The target was a DUF1491 family protein from Alphaproteobacteria.

Target sequence: MNQIRSEFWVQALLRRAEVAGAMGGVVRKGDVDAGAVLVRVSRLDGTSNFYVPARDMDGHRIWIQPLGPEPVEDERLNTYCDRRLEDDPDIWVVEIEDRSGRHFLTEPVEA

Starting antibody Fv, numbered sequentially along each chain: VH: QVQLVQSGAEVKKPGASVKVSCKAFGYTFTDSGIHWVRQAPGQGLEWVGWIYARRGTTNYAQKFQGRVTMTRDTSISTAYMELSRLRSDDTAVYYCARSQRFLPFLDIWGQGTMVTVSS VL: DIQMTQSPSSVSASVGDRVTIACRASESSIYPANWYQQRPGKAPQLLIYAASTLVSGVPSRFSGSGSGTDFTLTINSLQPEDFATYYCQQEYNRPYTFGGGTKLEIK

Predicted complex (target, then binder):
């Protein structure tokens, strides 16, 4: 009943970014109900920070940076996302543009 | 607590098949891939393949293509690996290990299942 | 297949020593390597992912670095419980290969 549809969750994220002055959009639309959302934050210099949803050992939602905490070249990230889409065509890829790398996620990022 | 529990040790003759199970606890099974990694006595780790629990899609190392089948039953959060036409060099401990959805690392490992193939 | 070459294959060191283990991929990888520890008779455990990120609960004496083809695992101030075999792994191309392992023996 109270599960948030992926489409609504994405819209809420993009709205939070917009209110803070960061443009964003859907790079690849996934399953509107249950698709996992991969988040890119473009630094507008050909690099991006990248976040993937996960769970900690207590089951709490967290974000993990699977390519490390530093910005990665967009070409490398495109290859990563393409690989994930081959395994699961239901995923979303969302991009936020922010030179300082703000992600606007509400769950902790594992560092 | 998040864990993977595997079926018990097996002793098989050459030419037989073995099916090892891996039951997941403490997390949403369909949000994971289950990898199978084996280790022959005194040897290193060898990746056998994986299954994505949500969709049941698989990928196998070429060495095992045609002899291995990976399946899962989402209703009981269990993955299976079946290896056929066994030979003595298939003797190893077989581990299942979890990758969380789309993460490129194995964060939880089962205890291992010893499979011994001898005449 | 991408080969992962570890060196040394074994090392003996004393408690308190600093130990460095190297891992080299046969091709440049856009994905950083992972590191696993396997204690005798036990399943492997993830120590480090994305070359340098410690898994929660791993002691801070462990660190990882590297990019491209060259990765290292360092243990500062070696402890008796660090006696184990260490494996690097690449997850760029299937099959997801492991290094040959480095057995760490404590004098």
């Amino acid at each position: 009943m109270n599960q948030i549809r992926s489409e609504f969750w994405v819209q809420a994220l993009l709205r939070r970014a917009e209110v803070a002055g960061a443009m964003g959009g859907v790079v690849r639309k996934g399953d509107v109900d249950a698709g996992a959302v991969l988040v890119r934050v473009s630094r507008l210099d050909g690099t991006s920070n990248f976040y993937v949803p996960a769970r900690d050992m207590d089951g709490h939602r967290i974000w993990i940076q699977p390519l490390g905490p530093e910005p990665v070249e967009d070409e490398r990230l495109n290859t990563y996302c393409d690989r994930r889409l081959e395994d699961d065509p239901d995923i979303w890829v969302v991009e936020i543009e922010d030179r300082s790398g703000r992600h606007f996620l509400t769950e902790p990022v594992e560092a | 607590q998040v864990q993977l529990v595997q079926s018990g040790a097996e002793v098989k003759k050459p030419g037989a098949s073995v099916k090892v199970s891996c039951k997941a606890f403490g997390y949403t099974f369909t949000d994971s891939g289950i990898h199978w990694v084996r280790q022959a006595p005194g040897q290193g780790l060898e990746w056998v393949g994986w299954i994505y629990a949500r969709r049941g899609t698989t990928n196998y190392a070429q060495k095992f293509q045609g002899r291995v089948t990976m399946t899962r039953d989402t209703s009981i959060s269990t993955a299976y690996m079946e290896l056929s036409r066994l030979r003595s060099d298939d003797t190893a401990v077989y581990y299942c290990a979890r990758s969380q959805r789309f993460l490129p690392f194995l964060d939880i490992w089962g205890q291992g299942t010893m499979v011994t193939v001898s005449s | 297949d991408i080969q992962m070459t570890q060196s040394p294959s074994s090392v003996s060191a004393s408690v308190g020593d600093r130990v460095t283990i190297a891992c080299r991929a046969s091709e440049s990888s856009i994905y950083p390597a992972n590191w696993y520890q396997q204690r005798p008779g036990k399943a492997p455990q993830l120590l480090i992912y994305a070359a340098s990120t410690l898994v929660s609960g791993v002691p801070s004496r462990f660190s990882g670095s590297g990019s491209g083809t060259d990765f290292t695992l360092t243990i500062n101030s070696l402890q008796p419980e660090d006696f184990a075999t260490y494996y690097c792994q690449q997850e760029y191309n299937r099959p997801y290969t492991f290094g040959g392992g480095t057995k760490l023996e404590i004098k």

All structures and binding effects described here were computed rather than measured.

The first step changed R to K at heavy-chain position 54, which had no stable contact, and I to E at light-chain position 30, which lay against target R76 and T79. Predicted engagement improved, and both changes entered the running best. Heavy-chain K54 formed salt bridges with target D88 and D90, and light-chain E30 made a backbone hydrogen bond with target R76. Each plausibly suited the charge of its surroundings.

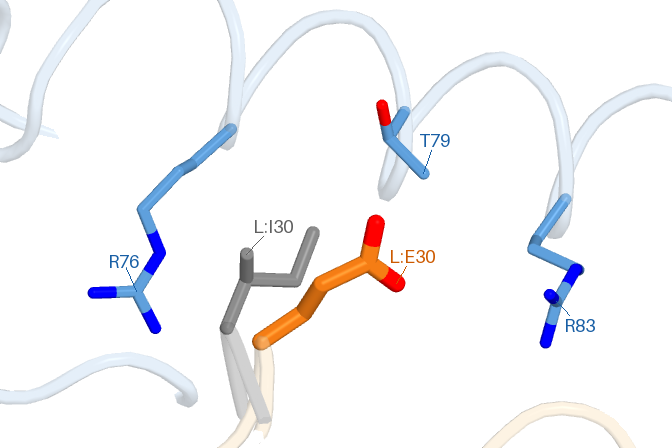
I (gray) to E (orange) at light-chain position 30, with target R76, T79 and R83 (blue). These views use one predicted model apiece and draw its polar contacts as dashes; the text counts only contacts that most of the models share.

The second step combined R to E at heavy-chain position 101, previously paired with target D88, with S to T at light-chain position 29, which lacked contacts, and P to N at light-chain position 32, which touched target L67. Against the running best, predicted binding was inferior, and the changes were dropped. Heavy-chain E101 faced the like charge of target D88, and light-chain N32 only grazed target L67 and Y80, but neither effect was isolated.

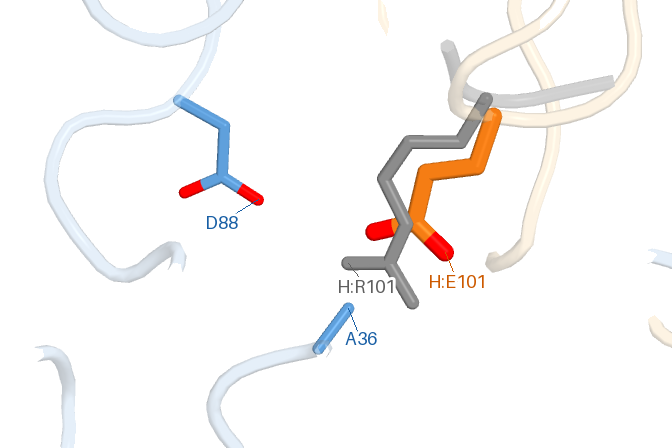
R to E at heavy-chain position 101, with target A36 and D88.

Next came R to A at heavy-chain position 55, F to Y at heavy-chain position 105 and P to T at light-chain position 32. The arginine had engaged target D88, P89 and D90, the phenylalanine I64, and the proline L67. Computed affinity fell. Alanine made no lasting contact and the other replacements only glancing ones, so the lost salt bridges to the acidic loop were a likely contributor.

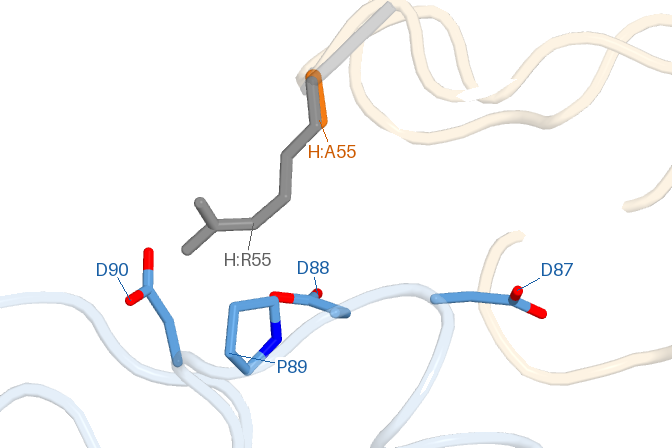
R to A at heavy-chain position 55, with target D87, D88, P89 and D90.

The fourth step made three light-chain changes: S to T at non-contacting position 29, P to N at position 32, beside target L67, and R to K at position 94, which paired with target D87 near R84. Modelled binding worsened. Lysine kept the salt bridge and asparagine still brushed target L67, so the contacts explained little.

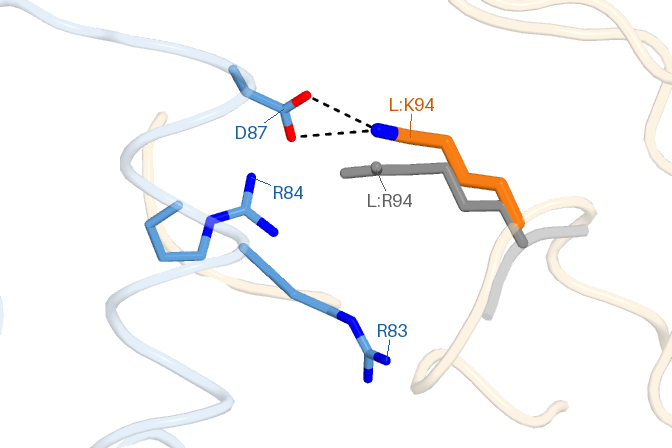
R to K at light-chain position 94, with target R83, R84 and D87.

In the heavy chain, the fifth step changed T to S at position 28, Y to P at position 52 and D to T at position 107. Only the tyrosine had engaged the target, resting against D87 and D88 and hydrogen bonding to the latter. Predicted engagement was greatly reduced. Proline scarcely reached target D87, and heavy-chain K54 and R55 both lost their bridges to target D88, suggesting that it may have distorted CDR-H2.

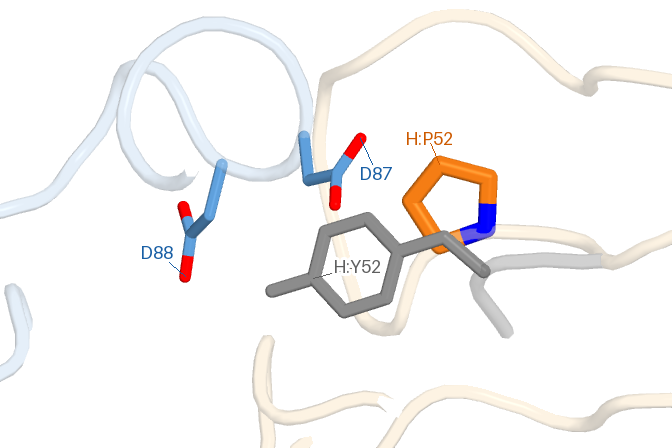
Y to P at heavy-chain position 52, with target D87 and D88.

The sixth step paired R to K at heavy-chain position 55, which engaged target D88, P89 and D90, with A to Y at light-chain position 50, which skimmed target Q65 to G68. Computed binding was far inferior to that of the running best. Tyrosine settled against target I64 and P66, while lysine retained only D90. Lysine may have lacked arginine's ability to span two carboxylates, or the bulky ring may have shifted the binder.

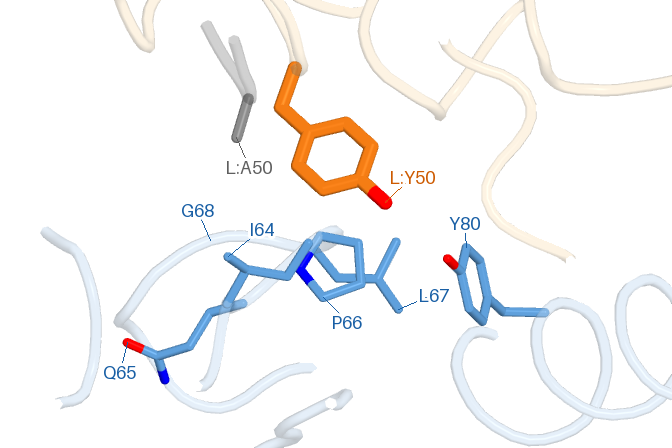
A to Y at light-chain position 50, with target I64 to G68 and Y80.

The seventh step isolated P to N at light-chain position 32, where proline rested on target L67. Predicted affinity stayed about where it was, and proline was retained. Asparagine lightly touched target L67, G68 and R76, implying that close packing here was dispensable and that this change alone did not explain the earlier losses.

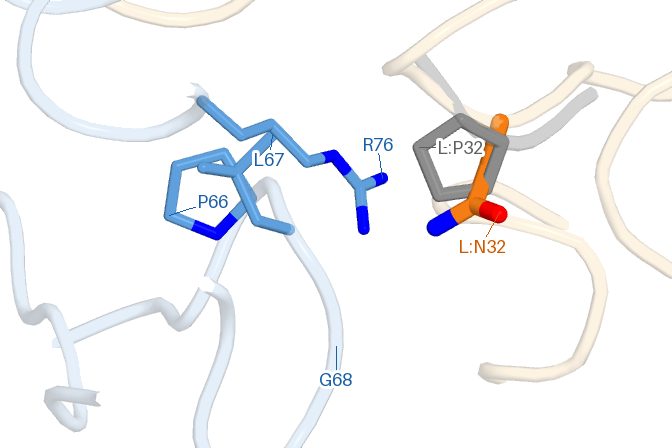
P to N at light-chain position 32, with target P66, L67, G68 and R76.

The eighth step changed K to R at heavy-chain position 54, which bridged target D88 and D90, and Q to R at heavy-chain position 100, which contacted target A54 and hydrogen bonded to the backbone of target R55. Modelled binding worsened sharply. No reliable arrangement of the complex emerged, leaving no contacts from which to infer a cause.

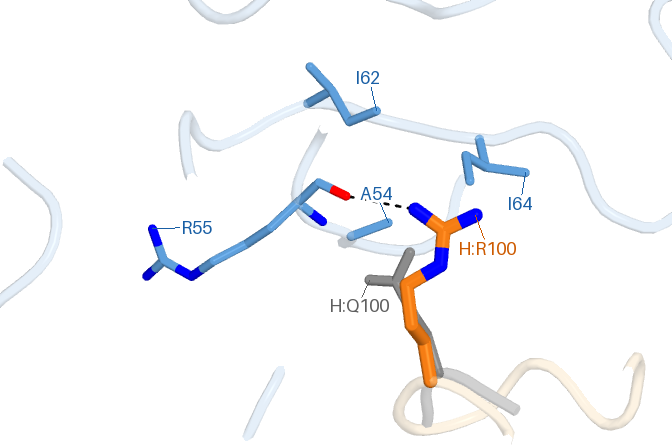
Q to R at heavy-chain position 100, with target A54, R55, I62 and I64.

The ninth step introduced Y to N at heavy-chain position 52, R to E at heavy-chain position 101 and P to I at light-chain position 95. Tyrosine had contacted target D87 and D88, arginine D88, and proline nothing consistently. Predicted engagement improved, and all three were carried forward. Neither asparagine nor isoleucine made stable contacts, glutamate sat near the like-charged target D88, and heavy-chain K54 lost both salt bridges. However, light-chain E30 and R94 gained bridges to target R83 and E86, respectively, so a shift toward light-chain contacts may have compensated.

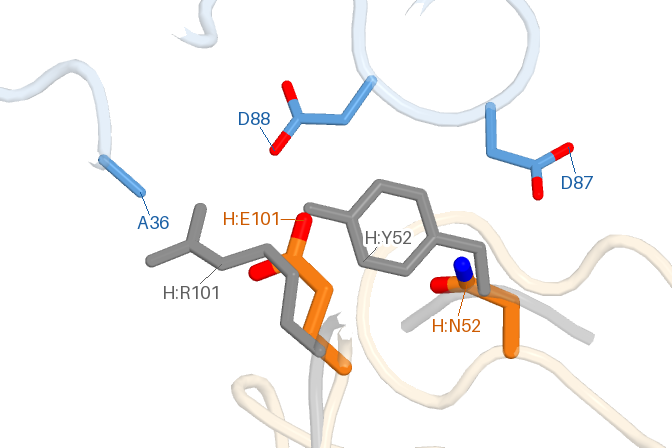
R to E at heavy-chain position 101 and Y to N at 52, with target A36, D87 and D88.

The tenth step changed only S to T at light-chain position 29, which now grazed target R76. Computed binding was superior, and this variant became the running best. Threonine touched the target just as lightly, while light-chain N93 gained a hydrogen bond to target R83 and light-chain E30 lost its bridge there. The benefit was probably indirect, perhaps through the branched side chain adjusting CDR-L1.

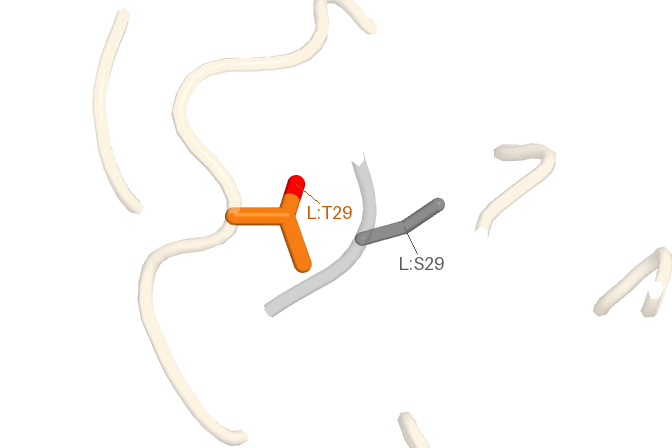
S to T at light-chain position 29.

The eleventh step changed Q to Y at heavy-chain position 100, which bonded to the backbone of target R55, and R to Y at light-chain position 94, which bridged target E86 and D87. Predicted affinity fell steeply. The heavy-chain tyrosine lay against target A54 and R55, and the light-chain tyrosine against target R83, R84 and D87. Aromatic packing apparently could not replace the polar interactions.

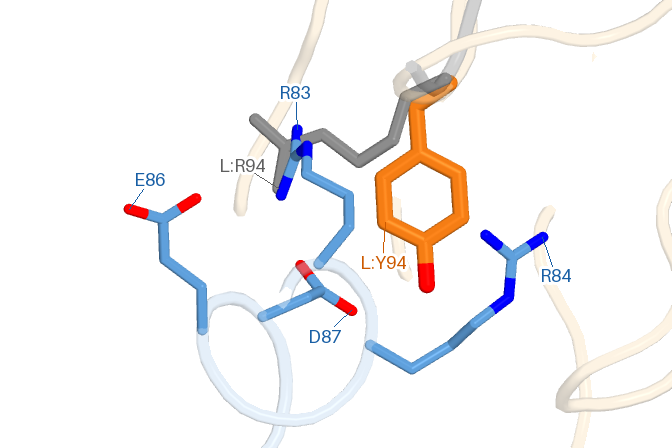
R to Y at light-chain position 94, with target R83, R84, E86 and D87.

In the twelfth step, Q to Y at heavy-chain position 100 accompanied S to Q at non-contacting heavy-chain position 32 and E to S at light-chain position 30. The original glutamine had bonded to target R55, and the glutamate had rested on target R76. Modelled binding worsened greatly. The binder could not be placed with confidence, so the cause remained unresolved.

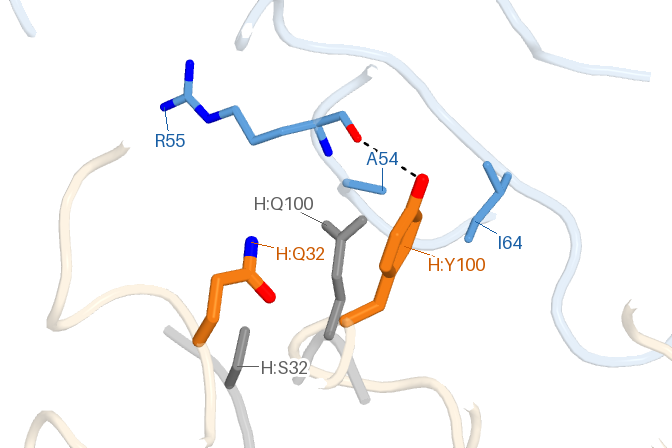
Q to Y at heavy-chain position 100 and S to Q at 32, with target A54, R55 and I64.

The thirteenth step changed L to F at heavy-chain position 103, which touched target I64, and E to A at light-chain position 91, which paired with target R84. Predicted engagement was much reduced. Phenylalanine reached target A54, I64 and P66, whereas alanine made no stable contact. The lost salt bridge may have outweighed the added packing, or the larger ring may have fitted poorly.

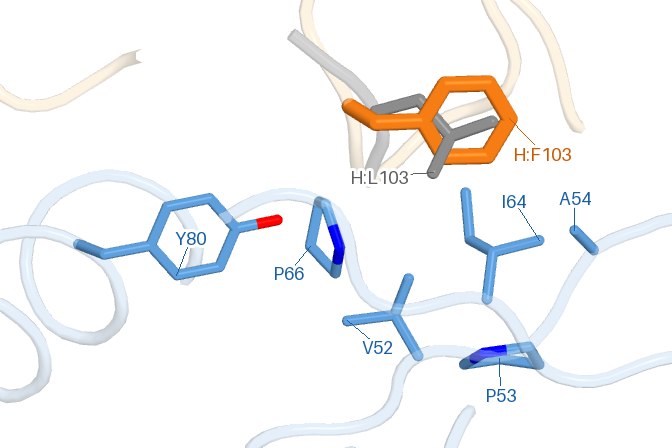
L to F at heavy-chain position 103, with target residues including A54, I64 and P66.

The fourteenth step combined Q to L at heavy-chain position 100, the partner of the target R55 backbone, with S to W at non-contacting light-chain position 28. Set against the running best, computed binding was far inferior. Tryptophan met target R76, but leucine held no contact, and heavy-chain I108 left target M57. The inability of leucine's side chain to hydrogen bond was a plausible cause.

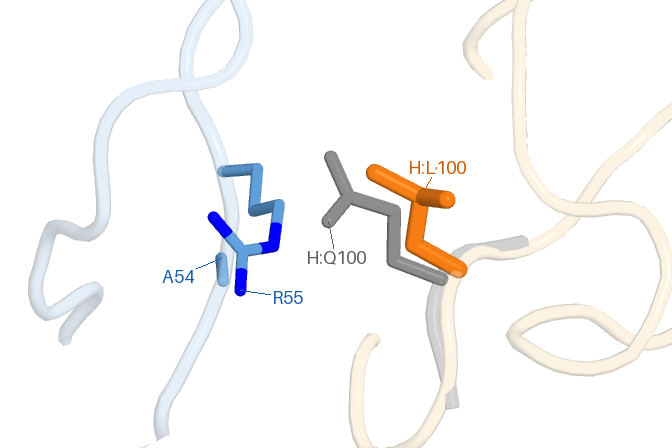
Q to L at heavy-chain position 100, with target A54 and R55.

Three light-chain changes followed: E to L at position 30, Y to N at position 31 and Y to R at non-contacting position 92. Glutamate had touched target R76, while Y31 had lain against target L67, R76 and Y80 and hydrogen bonded to the backbone of the latter two. Predicted affinity fell. Leucine contacted target R76, T79 and Y80, but asparagine merely brushed the tyrosine's former partners, and arginine found none. The smaller side chain at position 31 probably left that surface poorly covered.

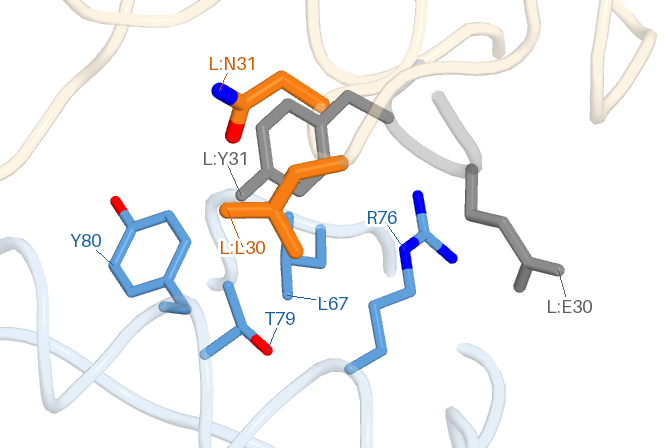
E to L at light-chain position 30 and Y to N at 31, with the old binder overlaid on the new pose beside target L67, R76, T79 and Y80.

The sixteenth step changed Q to Y at heavy-chain position 100, T to Y at light-chain position 29 and E to V at light-chain position 91. The old residues had respectively bonded to target R55, grazed R76 and bridged R84. Modelled binding worsened substantially. The tyrosines rested on target A54 and skimmed R76, and valine made no stable contact. Losing both a hydrogen bond and a salt bridge was the likely cost.

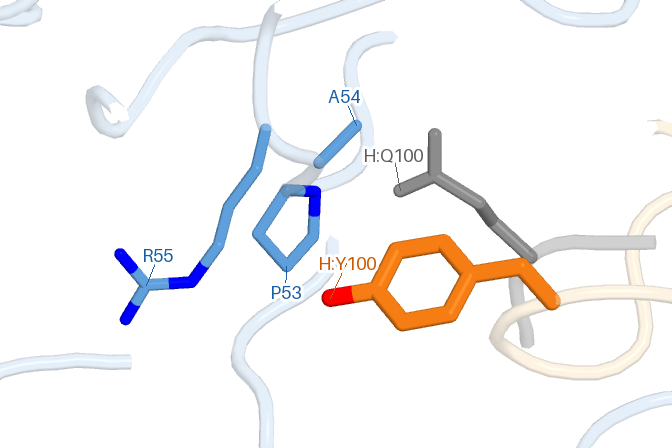
Q to Y at heavy-chain position 100, with target P53, A54 and R55.

The best design overall came from the tenth step and was predicted to bind far better than the start. It carried heavy-chain N52, K54 and E101 and light-chain T29, E30 and I95.

Final sequence: VH: QVQLVQSGAEVKKPGASVKVSCKAFGYTFTDSGIHWVRQAPGQGLEWVGWINAKRGTTNYAQKFQGRVTMTRDTSISTAYMELSRLRSDDTAVYYCARSQEFLPFLDIWGQGTMVTVSS VL: DIQMTQSPSSVSASVGDRVTIACRASESTEYPANWYQQRPGKAPQLLIYAASTLVSGVPSRFSGSGSGTDFTLTINSLQPEDFATYYCQQEYNRIYTFGGGTKLEIK

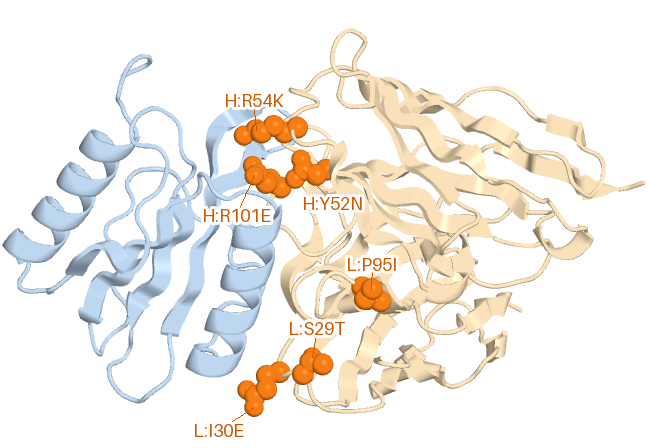
The final complex, with the target pale blue, the binder pale orange and the changed side chains as orange spheres.

Overall, the predictions favored a hydrophobic core flanked by complementary charges. Heavy-chain F102 lay against target A36, L38, V52 and I91, heavy-chain L103 against target I64, and aromatic light-chain Y31 against target L67, R76 and Y80. Arginines at heavy-chain position 55 and light-chain position 94 met the target's acidic stretch from E86 to D90, while light-chain E91 paired with target R84. Heavy-chain position 100 appeared to need glutamine's hydrogen bond to the target backbone, since every variant replacing it fared far worse in the predictions, although always alongside other changes. Threonine at light-chain position 29 gave the only predicted gain traceable to a single change. The predictions disfavored designs that traded these polar partners for nonpolar bulk, shortened light-chain Y31 or placed proline at heavy-chain position 52.